# Shaping a nanobody against a ginger NTF2 domain

Target, an NTF2 domain-containing protein from Zingiber officinale (possibly one domain of it): MAFANQYYQILASSPQLLFRFYKEGSTLRRLDHRGEMISVTGMDAIKEKLLSVDYSEYRAEIKTVDGQKSMNGCLTVLVAGYLTGKDDGKKKFAQFFMLAPQDKGYNVLNDIFRLLAPEQAQDAAMRLLVK

Starting binder, a nanobody of 118 residues, numbered sequentially rather than by an antibody scheme: QVQLVEYGGGSVQAGGYLRLSCVASGSTSSINTMGWYRQAPGKERELVASINLLRNTNYADSVKGRFTISRDNAKNTVYLQMNSLKPEDTAVYYCAARGLISFGENYWGQGTQVTVSS

Here is the predicted structure of the unmutated complex.
């Protein structure tokens, strides 16, 4: 999917430009320094939050990308993959996007990023939650 | 909505130079690719040069080495430096812009005439 490739290419090469995917009404969900998920809304806050992470310390490897049409012409996109740090430690991630239509294209309206637990612990926790 | 306004067109002698600029206004934060197309009478509109946010450029073979595209992201402006102009460069030059997540459609300026005399 062209969007996913472009997003992570900019993340890797020029993260200061990531905010251009969003608009004033967009909302990000990210972990804060305490490990709690917080919501960030508006272009200035989104730009600041995205810059607060030094993405030059990581390489992203996209494993799967799934997209689906939604209401009002929106598209939902789920990306799963790995972030590899300088110490070669790999962490699984998932990132959900909702793309909203705009004139001659889309913008990212919603964006939820999660680091995922190691595979065995993740599988066990998921079985308990799905019950 | 994005609006594009071209500046810098005109008439020059062969071997001369011109610099075009195009200023984008409106919802410009999502613009990725900006560029220039041209259309001579009786011909199809063709890409001249393009540049994206990462400053990757493309040029038509007919202008390589003579034309240089650049951009100023803070001013939402794209420039085309046209050197060693030839009569075959005579055309209406159109500014184009395309979003980061686009349907493949461009926003277009109204165009500016470039005329190169022998």
């Amino acid at each position: 999917m062209a969007f996913a490739n472009q997003y992570y290419q900019i993340l890797a090469s020029s993260p200061q430009l990531l905010f251009r995917f969003y608009k004033e009404g967009s909302t990000l969900r990210r972990l804060d320094h305490r490990g709690e998920m917080i919501s960030v809304t508006g272009m200035d806050a989104i730009k600041e939050k995205l810059l607060s992470v030094d993405y030059s310390e990581y390489r992203a490897e996209i494993k799967t990308v799934d997209g689906q049409k939604s209401m009002n012409g929106c598209l939902t996109v789920l990306v799963a993959g790995y972030l590899t740090g300088k110490d070669d430690g790999k962490k699984k991630f998932a990132q959900f996007f909702m793309l909203a239509p705009q004139d001659k294209g889309y913008n990212v309206l919603n964006d939820i990023f999660r680091l995922l637990a190691p595979e065995q612990a993740q599988d066990a926790a998921m079985r308990l939650l799905v019950k | 909505q994005v609006q594009l306004v071209e500046y810098g067109g005109g008439s020059v002698q062969a071997g001369g130079y011109l610099r075009l600029s195009c200023v984008a206004s409106g919802s410009t934060s999502s613009i990725n690719t900006m560029g220039w197309y041209r259309q001579a009478p009786g011909k199809e509109r063709e890409l001249v040069a393009s540049i994206n946010l990462l400053r990757n450029t493309n040029y038509a073979d007919s202008v390589k080495g003579r034309f240089t595209i650049s951009r100023d992201n803070a001013k939402n402006t794209v420039y085309l430096q046209m050197n060693s102009l030839k009569p075959e460069d005579t055309a209406v030059y159109y500014c184009a812009a395309r979003g980061l997540i686009s349907f493949g459609e461009n926003y277009w300026g109204q165009g500016t005439q470039v005329t190169v005399s022998s």

The site combined a helical face of the target, including F3, Q6, Q9, I10, R20 and F21, with strands joined by a turn at D103 and K104. All structures here were computed, and every effect on binding came from calculation rather than experiment. Each mutant was made from the baseline, the best design up to that point, and compared with it.

## CDR1 and CDR3 near the target's turn and R20

Y107F removed the hydroxyl from a CDR3 tyrosine that hydrogen-bonded to the backbone of target D103 and lay against D103 and K104. Predicted binding was weaker, and the mutation was dropped. The mutant could not be placed reliably, but phenylalanine cannot make that side-chain hydrogen bond, which may explain the loss.

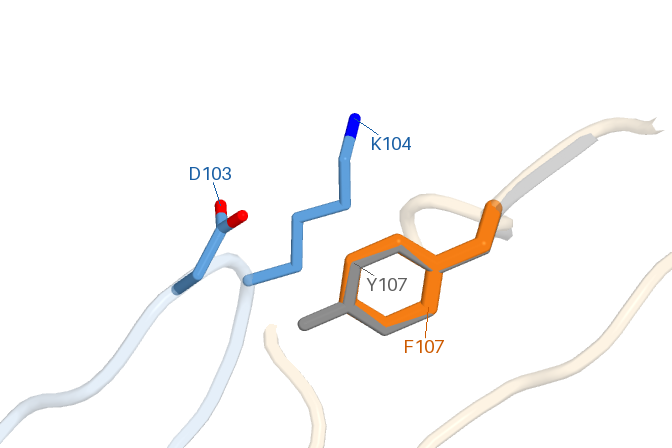
Y107F beside target D103 and K104, with the old side chain gray, the new one orange and target residues blue. Each close-up shows one of several predicted models, with close polar atoms joined by dashes; some don't hold up in repeat predictions, and the text doesn't count them.

In CDR1, S30F replaced a serine that hydrogen-bonded to target Q102. This was predicted to strengthen binding, and the mutant became the baseline. The new ring rested against Q102, suggesting that covering this surface was worth more than the small polar contact.

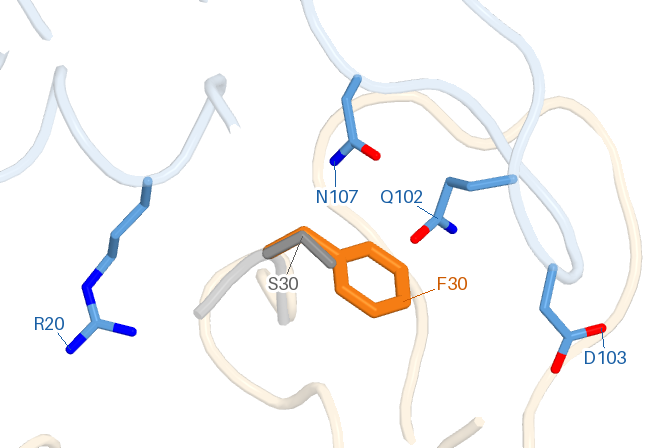
S30F with target R20, Q102, D103 and N107.

L100I altered a CDR3 leucine that sat against target R20 and F21. The mutant was predicted to bind much more weakly and was discarded. Isoleucine kept both neighbors and added a backbone hydrogen bond to target Q6, so the contacts did not explain the result. Branching closer to the backbone may have strained the loop.

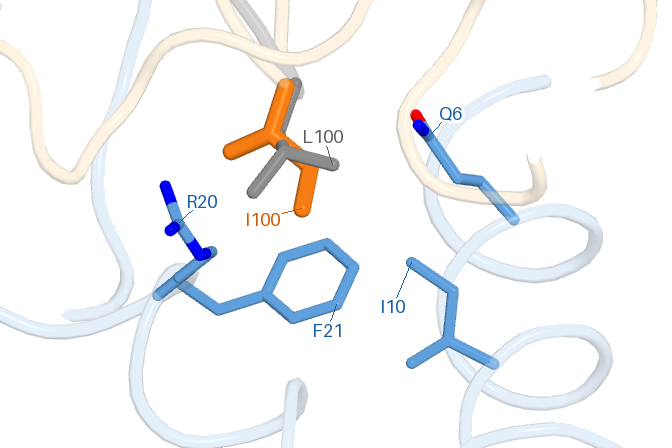
L100I with target Q6, I10, R20 and F21.

F30L exchanged the binder's ring on target Q102 for an aliphatic side chain. It was predicted to be very harmful, so F30 stayed. No trustworthy pose emerged, leaving only the inference that this position needed a broad, flat surface more than hydrophobicity alone.

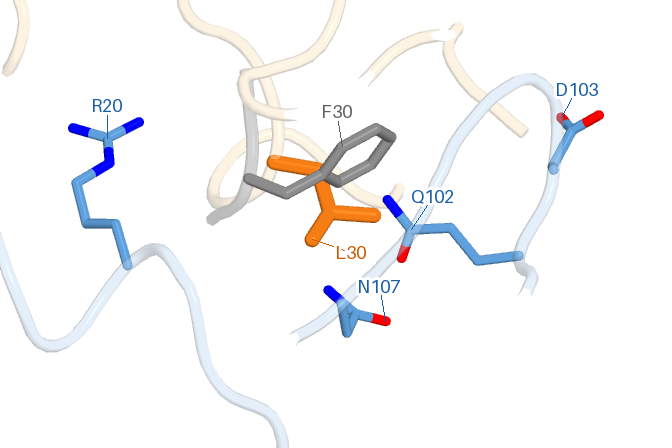
F30L near target R20, Q102, D103 and N107.

Next door, S29A changed a binder serine engaged in a backbone hydrogen bond with target R20. Predicted binding fell sharply, and the serine was retained. The mutant's placement was uncertain. Alanine has the same backbone groups, so the hydroxyl may have mattered indirectly, by holding CDR1 in shape.

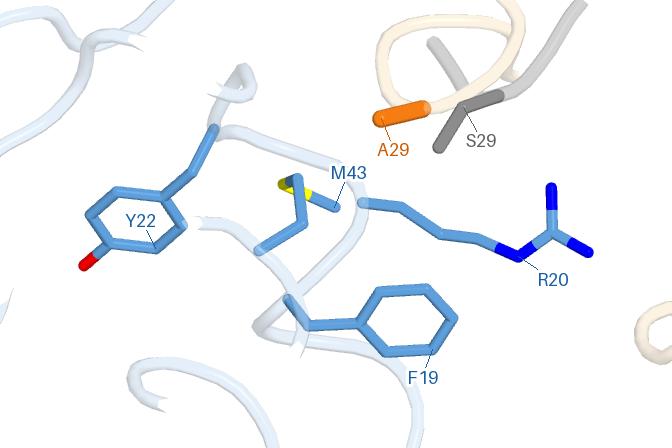
S29A near target F19, R20, Y22 and M43.

## From the helical face to the strands

L54V shortened a CDR2 leucine that leaned on target Q9 and I10. The mutation was predicted to impair binding and was not kept. Valine only grazed target I10, S13, S14 and L17, probably because it lacked the reach to settle on the helix.

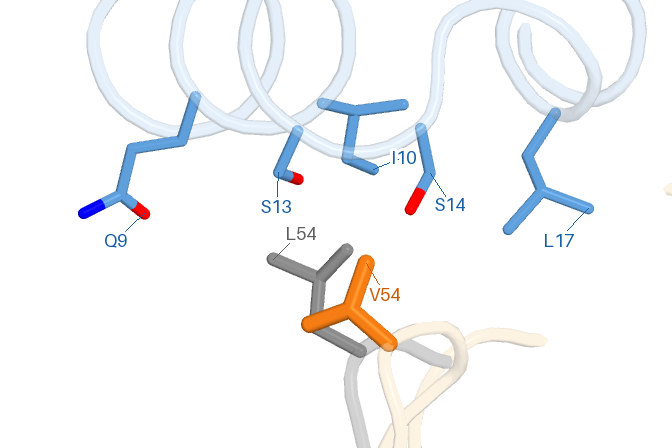
L54V with target Q9, I10, S13, S14 and L17.

G99L added a side chain to a CDR3 glycine that had no persistent contact with the target. The mutant was predicted to bind more tightly and took over as the baseline. Leucine met target Q102, while binder F30 gained contacts with target Y22 and N107. Filling this space plausibly helped seat the neighboring loop as well.

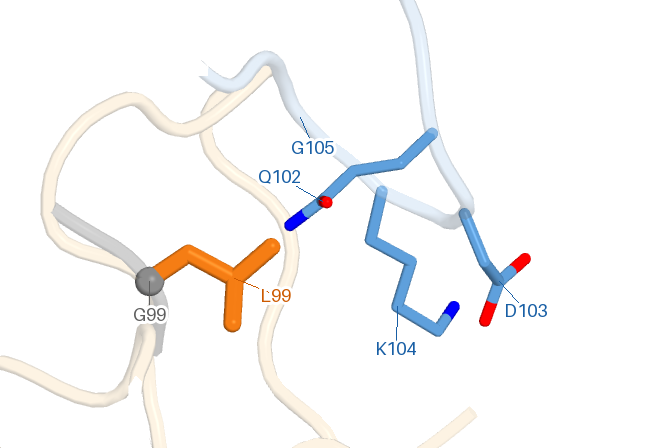
G99L with target Q102, D103, K104 and G105.

F103N put a small polar residue in place of a CDR3 phenylalanine. In the baseline, that residue covered target K104, G105 and Y106 and formed a backbone-to-backbone hydrogen bond with K104. Predicted binding was stronger, and the mutation was carried forward. Asparagine preserved the bond and the packing on K104 but left G105 and Y106. A compact polar group may have suited this charged turn better than a ring, even though it touched less.

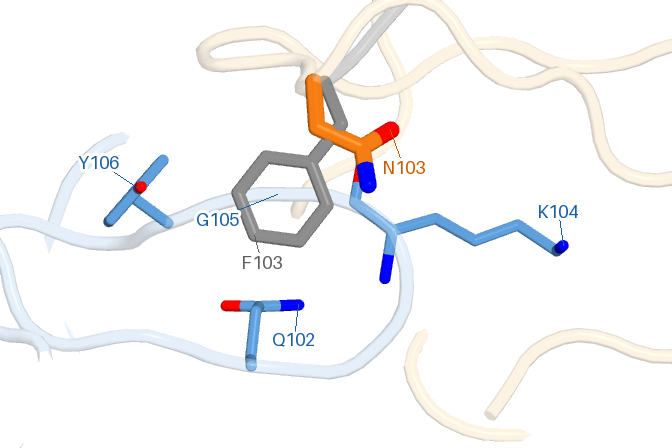
F103N with target Q102, K104, G105 and Y106.

F30Y added a hydroxyl to the CDR1 ring, which by then touched target Y22, K23, Q102 and N107. This was predicted to weaken binding, and phenylalanine remained. Tyrosine held on to N107 alone, as though the hydroxyl had no room or partner and displaced the ring.

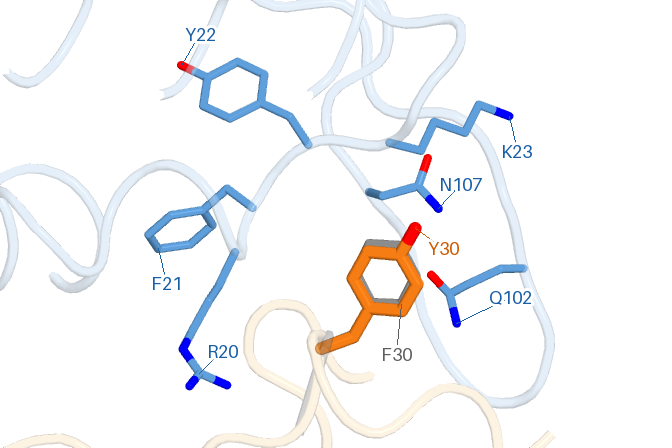
F30Y with target R20, F21, Y22, K23, Q102 and N107.

I101L reshaped a CDR3 side chain nestled among target F3, F21, L99, Y106 and N107, at a residue whose backbone paired with that of Y106. The exchange was predicted to be harmful and was rejected. Leucine kept the pairing and gained a backbone hydrogen bond to target Q6, which binder L100 now also touched, but it lost target L99. Isoleucine's shape apparently fitted this largely hydrophobic pocket more completely.

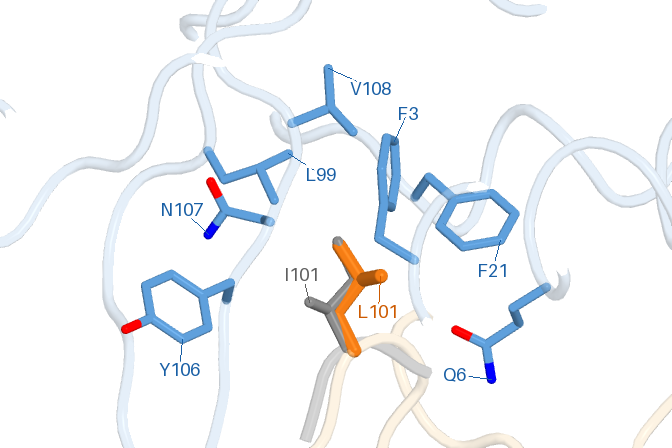
I101L with target F3, Q6, F21, L99, Y106, N107 and V108.

N103G removed the binder side chain that lay on target K104, alongside their backbone hydrogen bond. Predicted binding was far weaker, so the baseline stood. The bond survived, but the packing disappeared, as did the hydrogen bond between binder S29 and target R20. Glycine may have loosened CDR3 enough to disturb the wider interface.

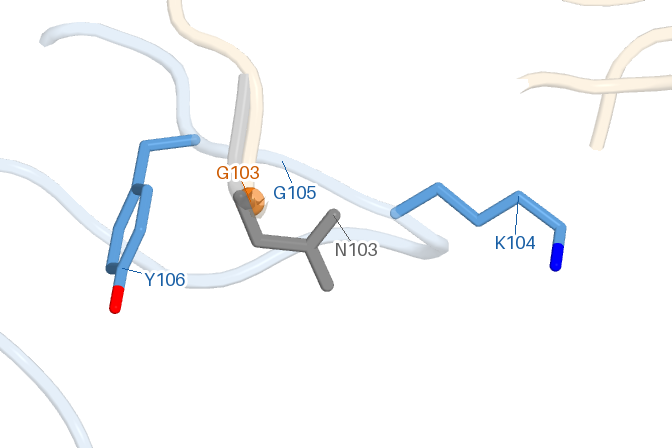
N103G with target K104, G105 and Y106.

## The helical face and the turn at K104

L53Y introduced a large ring where a CDR2 leucine rested on target R20. It was predicted to impair binding severely and was set aside. Tyrosine contacted target L17 instead, and binder L54 lost target I10. Binder I31 gained a backbone hydrogen bond to R20, but the added bulk seemed to have pushed CDR2 out of position.

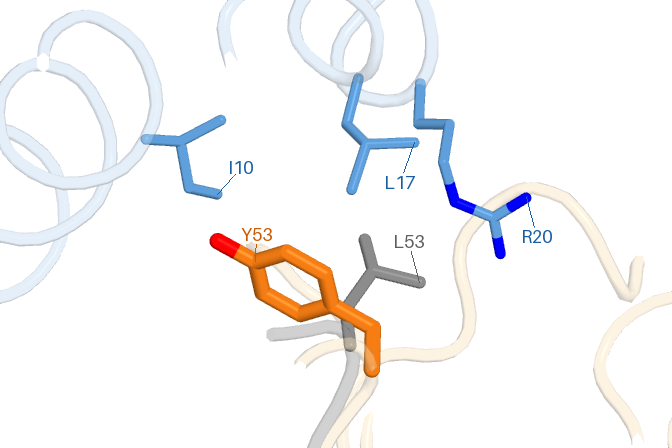
L53Y with target I10, L17 and R20.

L53I replaced the same leucine on target R20 with its isomer. The change was predicted to be harmless but brought no clear gain, so leucine stayed. Isoleucine touched both target L17 and R20, suggesting that this spot tolerated different branching at the same size.

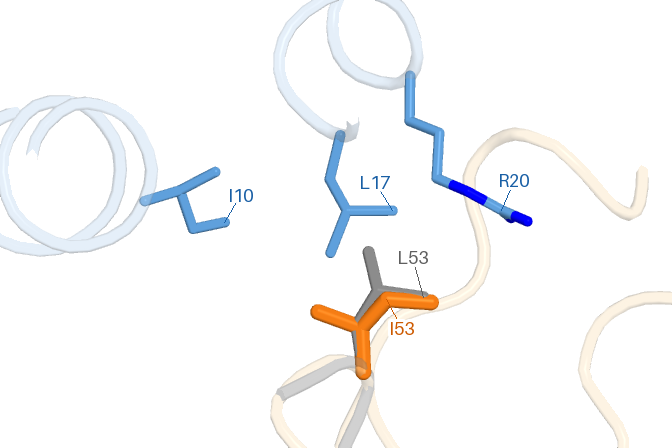
L53I with target I10, L17 and R20.

N32S shortened a CDR1 asparagine that only brushed target Q6. The mutant was predicted to bind more weakly and was not adopted. Serine made similarly faint contact, so the interface offered no explanation. The asparagine may have supported the binder's own loops.

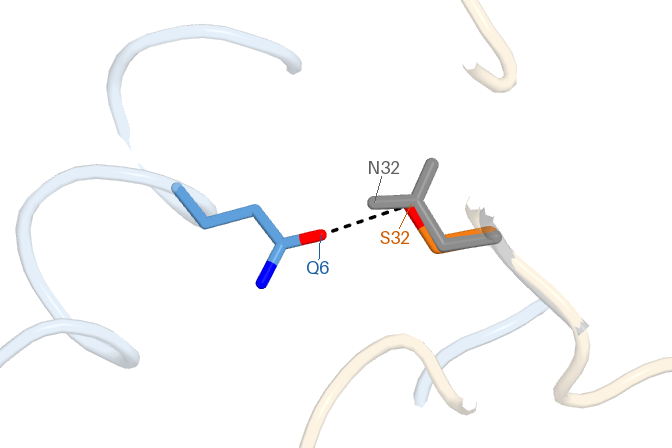
N32S beside target Q6.

N103W installed a bulky indole where the binder's asparagine packed and paired its backbone with target K104. This was predicted to weaken binding greatly, and asparagine was kept. Tryptophan retained those contacts and reached target G105 and Y106, as phenylalanine had. Both rings fared worse than asparagine, suggesting that bulk here cost more than the extra contact returned.

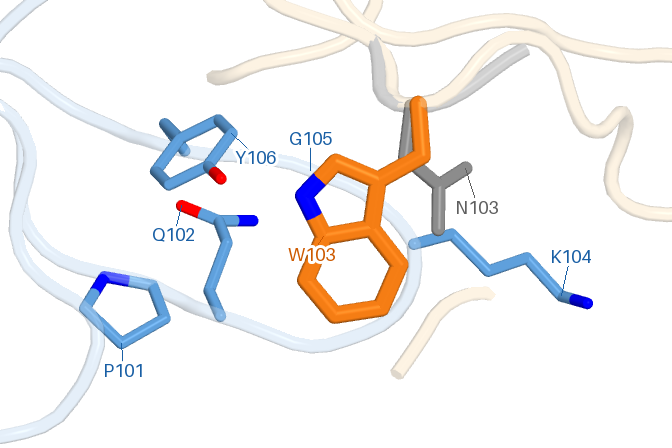
N103W with target P101, Q102, K104, G105 and Y106.

## The assembled interface

The best design was S30F/G99L/F103N. It was predicted to bind far more tightly than the starting nanobody, and its interface was modelled with confidence.

Final sequence: QVQLVEYGGGSVQAGGYLRLSCVASGSTSFINTMGWYRQAPGKERELVASINLLRNTNYADSVKGRFTISRDNAKNTVYLQMNSLKPEDTAVYYCAARLLISNGENYWGQGTQVTVSS

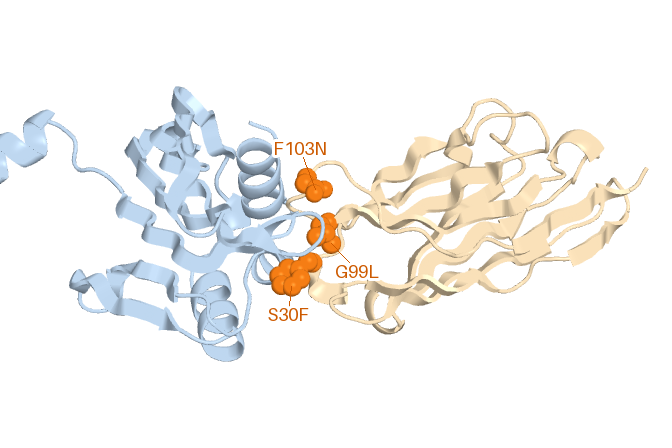
The final complex, with the target pale blue, the binder pale orange and the side chains that differ from the start as orange spheres.

## What this target wants from a binder

The predictions favored a precisely shaped hydrophobic center, with binder I101 in the pocket around target F3, F21, L99 and Y106, and binder L100 against target R20 and F21. Beside it, they favored phenylalanine at binder position 30 and leucine at 99, both touching target Q102. On the helical face, binder position 54 did better with leucine's reach, while 53 accepted leucine or isoleucine.

At the target's D103–K104 turn, the predictions favored polar partners: a compact asparagine at binder position 103 and a hydrogen-bonding tyrosine at 107. Binder E105 supplied a salt bridge to target K104, although its importance was never tested. Binder S29 and N32 were also worth preserving, for reasons the contacts left unclear.

The changes to avoid, according to the predictions, were swapping leucine and isoleucine at binder positions 100 and 101, leucine or tyrosine at 30, valine at 54, tyrosine at 53, and either glycine or a large ring at 103.